# Reading side-chain changes in a minibinder for an ArsR-type protein

The target is an HTH arsR-type domain-containing protein from Actinophytocola sp. The site is largely helical and brings together stretches from near both ends of its chain.

Target sequence: MDHDEVAERRFDVSRALDNRVRLAVLCALAAGDVPVADLVERMGGTVPGHLTVLRAAGLVDTGLAGRVRLASLHVVALLRALDAVASVERQPSG

Starting 93-residue minibinder: SPRERAKHALWLFVAQVVVSLADSGMSEEEFERKVDEIIRITRRSKSPEEAVREIAKILSDEVIEDVIKVLEEYEEAKDFVKELKKILERRRR

This is the structural model for those sequences.
């Protein structure tokens, strides 16, 4: 795999993660698979488009009966690490 | 604000580090240990800049190079890229 292909794939992941709705979808999946209909009910009609982006970036899979899951344990670990970054802003001043 | 931009740049940095580690061929056990260490470093750091410096200490040169290639495209990460390049230069002396 040449360097340009690797860089483009990693940019796709970065772009897929840089959206509040897509992050919320990933967080909802951390506890287990969820039907697409439930994600749409919770987060709105843009969810199917967001799932397409997440799937293309290799972050989610769609299984039988329209259930969505995180693609791998690497994605779980990624979300754990990103939560650590977010938690820094929640610490009190001083 | 500068703080919010630096924190977003840290977010991008951490994301790219984990992606690169996942692609590096290390065992799942080693991957999980590295991610746990990244989490500990991030939570104890006083600033995004400190987090970047400390996380870089546990990364191979190859991973740092991979991360630089992506972060160079983000204006908010330019100072992190400069620091990472300095770290690589020091290791090669």
């Amino acid at each position: 795999m040449d360097h340009d292909e690797v860089a483009e794939r990693r940019f796709d992941v970065s772009r897929a993660l840089d959206n509040r709705v897509r992050l919320a979808v990933l967080c909802a999946l951390a506890a287990g698979d969820v039907p697409v209909a439930d994600l749409v009910e919770r987060m709105g009609g843009t969810v199917p488009g967001h799932l397409t982006v997440l799937r293309a970036a290799g972050l989610v899979d769609t299984g039988l009966a329209g259930r969505v899951r995180l693609a791998s344990l690497h994605v779980v670990a990624l979300l754990r690490a990103l939560d650590a970054v977010a938690s820094v802003e929640r610490q009190p001043s001083g | 604000s500068p703080r919010e931009r630096a924190k977003h740049a840290l977010w991008l940095f951490v994301a790219q580090v984990v992606v690169s580690l996942a692609d590096s061929g290390m065992s799942e056990e080693e991957f999980e240990r590295k991610v746990d260490e990244i989490i500990r470093i991030t939570r104890r750091s006083k600033s995004p800049e400190e987090a970047v410096r400390e996380i870089a200490k546990i990364l191979s040169d190859e991973v740092i190079e991979d991360v630089i290639k992506v972060l160079e495209e983000y204006e908010e990460a330019k100072d992190f890229v400069k620091e990472l390049k300095k770290i690589l230069e020091r290791r090669r002396r």

Every structure and binding change here comes from computation, with nothing measured. Each step alters the binder and is compared with the parent sequence, the best design up to that point.

## E28D

Q: Binder E28, in helix 2, hydrogen-bonds to target H74 and rests against it. What does E28D do?

A: It is predicted to be neutral. The shorter acid gives up the packing but keeps the hydrogen bond.

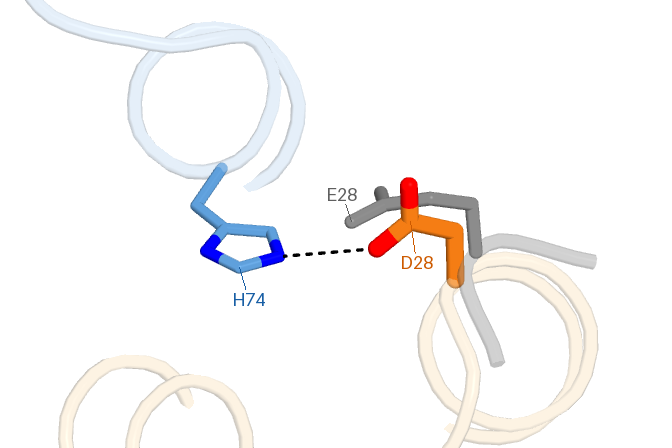
E28D beside target H74, with the old side chain gray, the new one orange and target residues blue. Only one of the repeated predictions is pictured each time, with dashes for its possible hydrogen bonds; the discussion ignores those that don't recur across predictions.

## D23E

Q: Binder D23, in helix 1, forms salt bridges with target R9 and R10. How does D23E fare?

A: Predicted binding holds steady. Glutamate reaches the same arginines, so either length seems to serve.

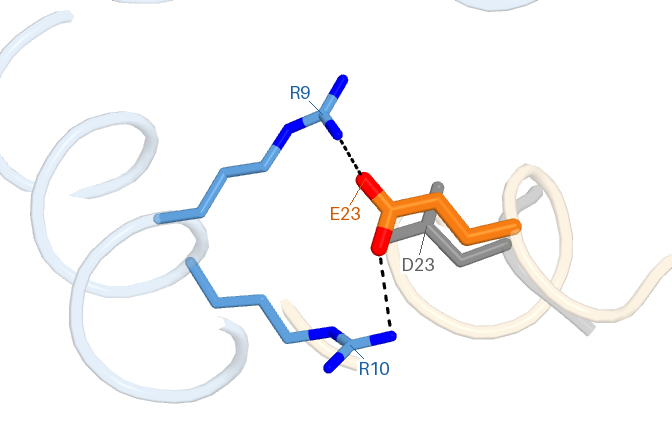
D23E with target R9 and R10.

## W11F

Q: Binder W11, in helix 1, lies against target L17, L23 and L82. What follows from W11F?

A: The modelled interaction gets stronger, and F11 joins the parent sequence. Phenylalanine meets the same leucines; its smaller, wholly nonpolar ring may fit them more comfortably.

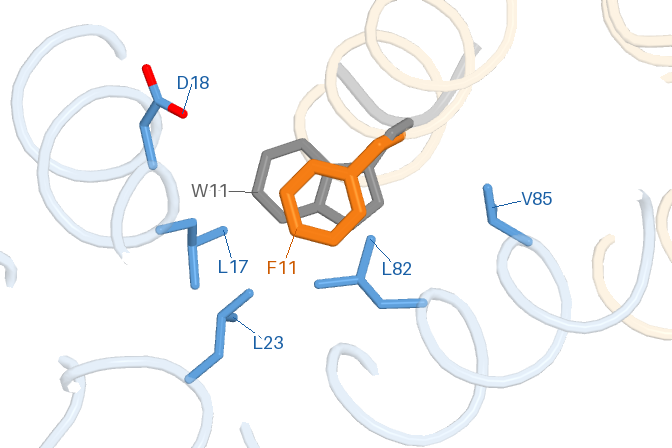
W11F among target L17, L23 and L82.

## K46L

Q: Binder K46, in a loop, grazes target S93. What about K46L?

A: Predicted binding is essentially unchanged. Leucine finds no lasting partner, suggesting a position outside the working interface.

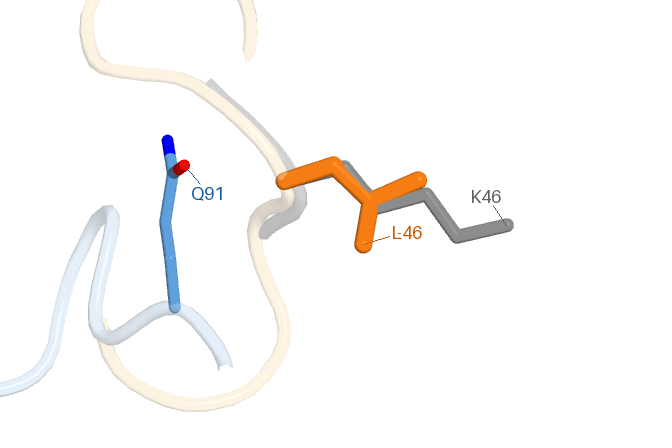
K46L with target Q91.

## R3K

Q: Binder R3, in helix 1, brushes target E89. Does R3K matter?

A: It is predicted to be neutral. Lysine sits near the similarly charged target R90, while binder K7 gains a hydrogen bond to the backbone of target V88.

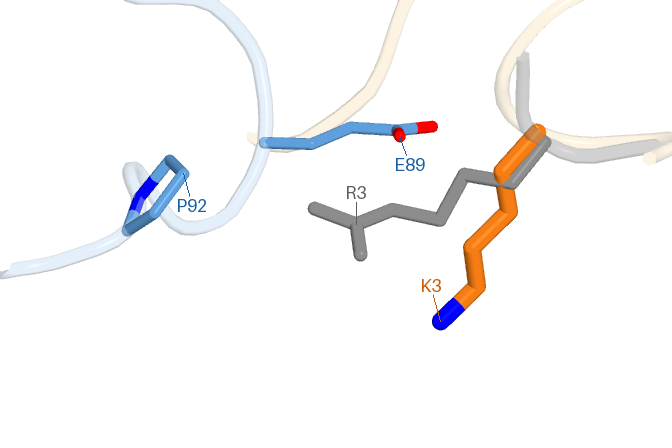
R3K with target E89 and P92.

## A22G

Q: Binder A22, in helix 1, leans on target H74. What happens with A22G?

A: The modelled interaction stays about level. Glycine hardly reaches H74, so the methyl group apparently contributes little.

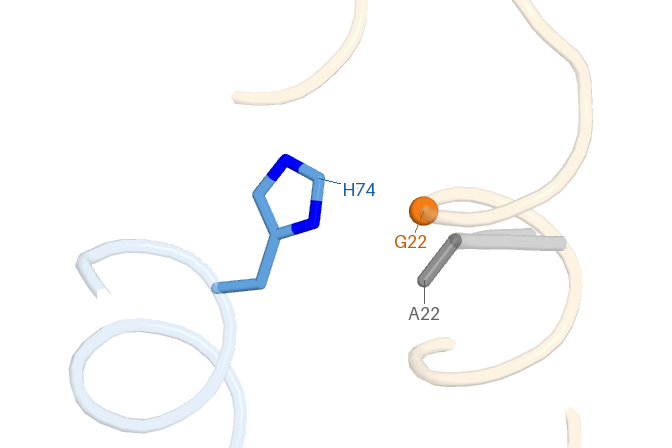
A22G beside target H74.

## F31A

Q: Binder F31, in helix 2, covers target H74 and A77. What does F31A do?

A: It is predicted to weaken binding sharply. Alanine makes no stable contact, binder E28 loses target H74, and binder E32 loses its salt bridge to target R80. The ring probably seats this part of the helix.

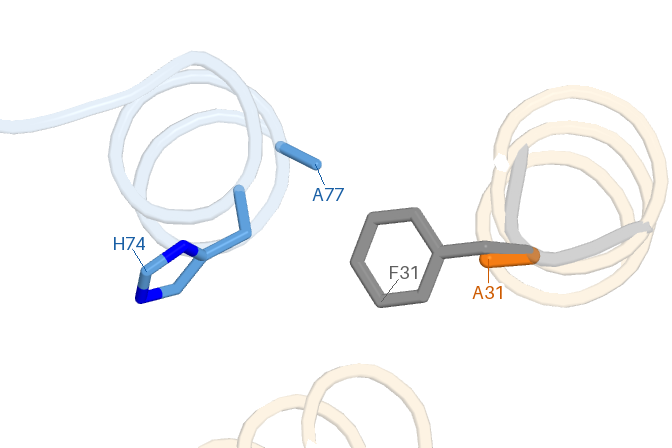
F31A with target H74 and A77.

## E73R

Q: Binder E73, in helix 4, touches target F11. How does the charge reversal E73R fare?

A: It is predicted to boost binding and is carried forward. Arginine keeps the F11 contact and pairs with target E8, likely benefiting from a negative charge that glutamate could not use.

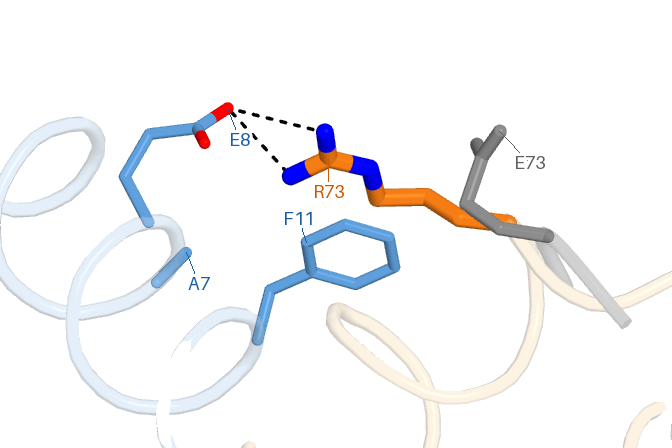
E73R with target A7, E8 and F11.

## Q16Y

Q: Binder Q16, in helix 1, rests on target R10 and hydrogen-bonds to its backbone and to target S14. What comes of Q16Y?

A: The modelled interaction gets much weaker. Tyrosine keeps those bonds and adds packing against target F11 and S14, but binder V70 loses target F11. The bulky ring may crowd its neighbours.

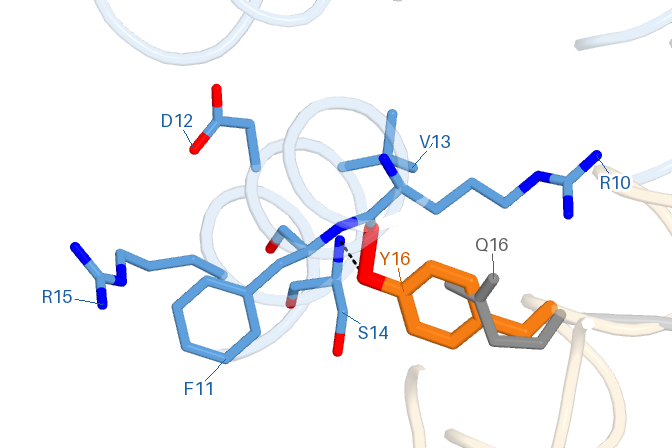
Q16Y with target R10, F11 and S14.

## E28L

Q: Binder E28 hydrogen-bonds to target H74. What if E28L makes it nonpolar?

A: The change is predicted to be neutral. Leucine nestles against target L73 and H74, perhaps offsetting the lost hydrogen bond and the lost bridge from binder E32 to target R80.

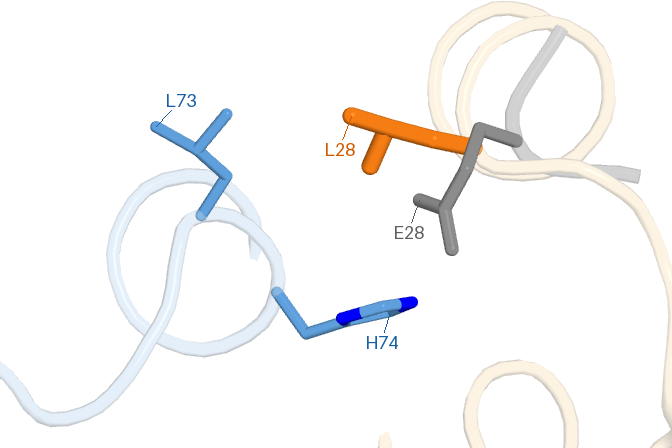
E28L with target L73 and H74.

## Q16L/D23E/D66E

Q: Binder Q16 contacts target R10 and S14, while binder D23 and helix 4's D66 form salt bridges to that R10. What does Q16L/D23E/D66E do?

A: This design is predicted to bind more tightly and becomes the parent sequence. L16 trades hydrogen bonds for packing against R10 and S14, E23 bridges target R9 and R10, and E66 holds R10. Binder Y74 also gains contacts with target S14 and R15. D23E alone was neutral in an earlier parent, but credit cannot be assigned within the group.

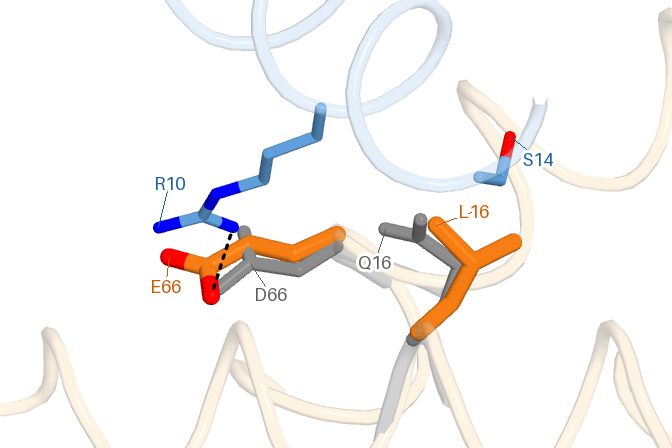
Q16L and D66E with target R10 and S14.

## F11W/L16Q/T42L

Q: Binder F11 meets target L17, L23 and L82, binder L16 meets target R10 and S14, and helix 2's T42 meets target A84 and V85. What follows from F11W/L16Q/T42L?

A: Together they are predicted to diminish binding greatly. W11 additionally reaches target D18 and V85, Q16 regains its hydrogen bonds, and L42 extends to target V88. However, binder R43 loses target A84, K69 loses target D4, and Y74 loses its bond to target S14. Tryptophan may contribute, given step 3, but no single change can be blamed.

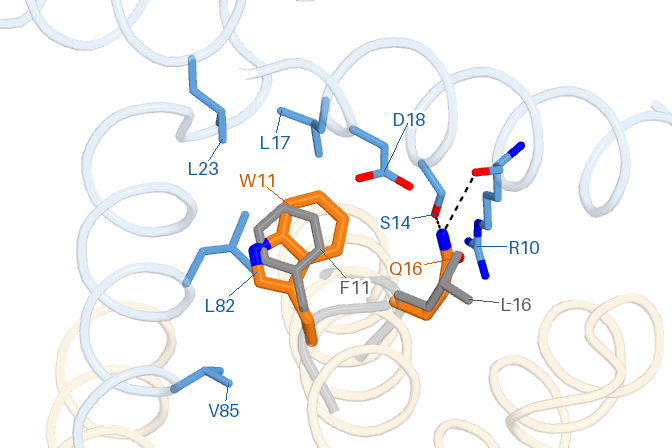
F11W and L16Q with target R10, S14, L17, L23 and L82.

## L10R

Q: Binder L10, in helix 1, sits against target V85 and V88. How is L10R received?

A: Predicted binding hardly moves. Arginine only skims those valines and target E89, and binder K7 loses target V85 and A86. The contacts do not explain this tolerance.

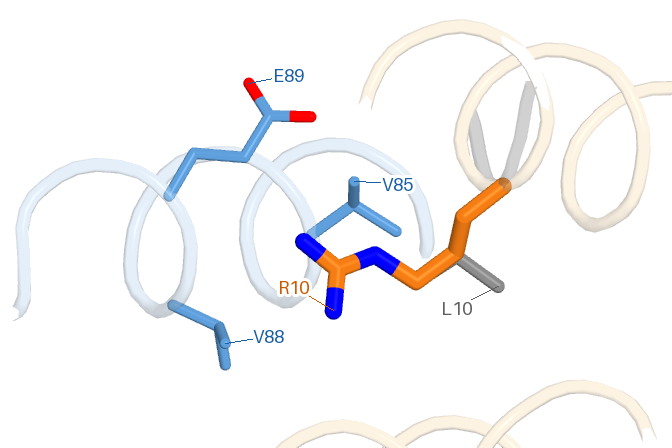
L10R with target V85, V88 and E89.

## A15K

Q: Binder A15, in helix 1, lies just within reach of target L17, L78 and L82. What does A15K do?

A: It is predicted to be deleterious. Lysine contacts target L17 and L82, hydrogen-bonds to S14 and forms a salt bridge with D18. Yet binder H8 loses target D18, and binder F11 loses target L17. Displacing neighbours and placing a charge among leucines probably outweigh the new bonds.

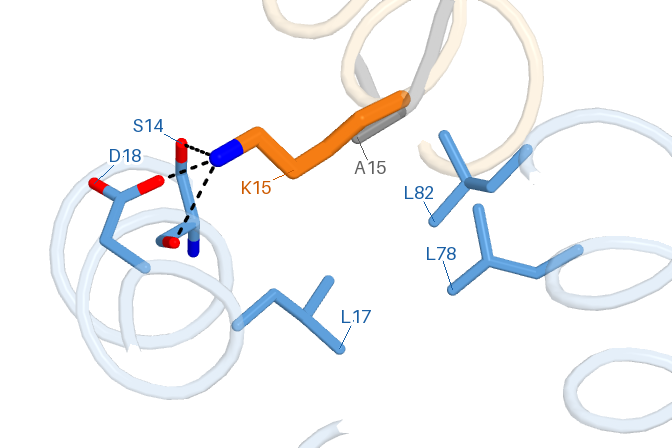
A15K with target S14, L17, D18, L78 and L82.

## Y74W

Q: Binder Y74, in a loop, touches target F11 and R15 and hydrogen-bonds to S14. What about Y74W?

A: The modelled interaction is about as strong as before. Tryptophan keeps these contacts and spreads onto target D18, to no evident advantage.

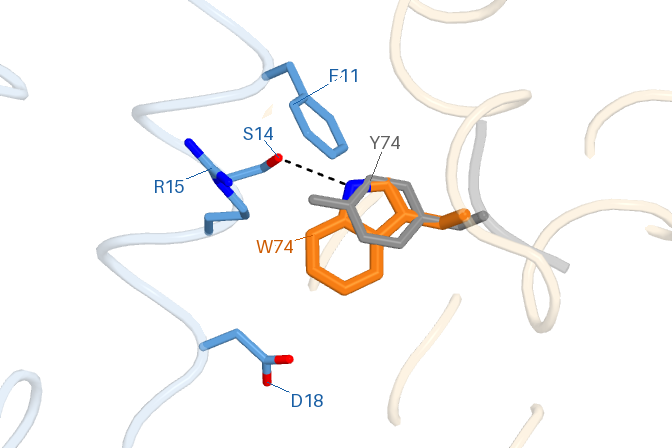
Y74W with target F11, S14, R15 and D18.

## E28N

Q: Binder E28 now only grazes target H74. Does E28N make a difference?

A: It is predicted to be neutral. Asparagine is equally marginal there, suggesting that the charge is dispensable.

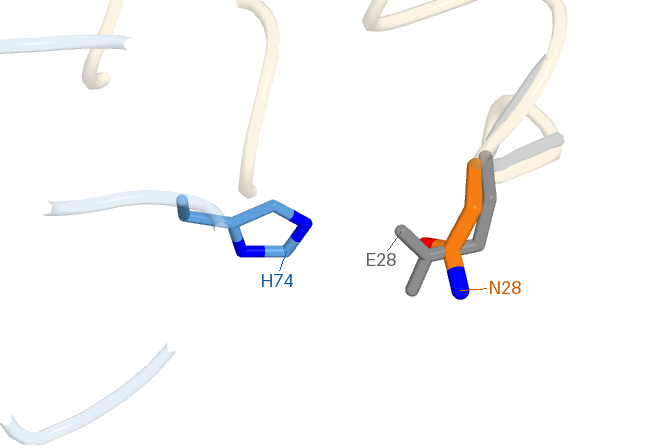
E28N beside target H74.

## The resulting design

The best design, from step 11, carries W11F/Q16L/D23E/D66E/E73R. It is predicted to bind far more tightly than the start, with a confidently modelled interface.

Final sequence: SPRERAKHALFLFVALVVVSLAESGMSEEEFERKVDEIIRITRRSKSPEEAVREIAKILSDEVIEEVIKVLERYEEAKDFVKELKKILERRRR

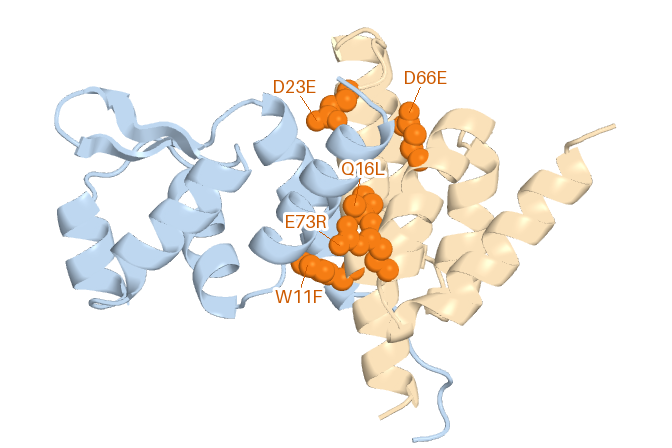
The whole final complex, with the target pale blue, the binder pale orange and side chains that differ from the start as orange spheres.

## What this target wants

The predictions favor a nonpolar core with well-fitted rings. Binder position 11 prefers phenylalanine to tryptophan against target L17, L23 and L82, and binder F31 supplies important bulk over target H74 and A77. Binder V14, V18, V35 and I39 fill out this surface, though none was varied.

Around the core, they favor complementary charges: arginine at binder 73 for target E8, and acids at binder 23 and 66 for target R9 and R10. Leucine at binder 16 works in combination with those glutamates, and either tyrosine or tryptophan serves at binder 74. Binder positions 3, 10, 22, 28 and 46 tolerate the replacements tried.

The predictions argue against trimming binder F31 to alanine, putting tyrosine at binder 16 or putting lysine at binder 15. The last two add contacts of their own while their neighbours lose some, so judge a side chain by its effect on the whole interface.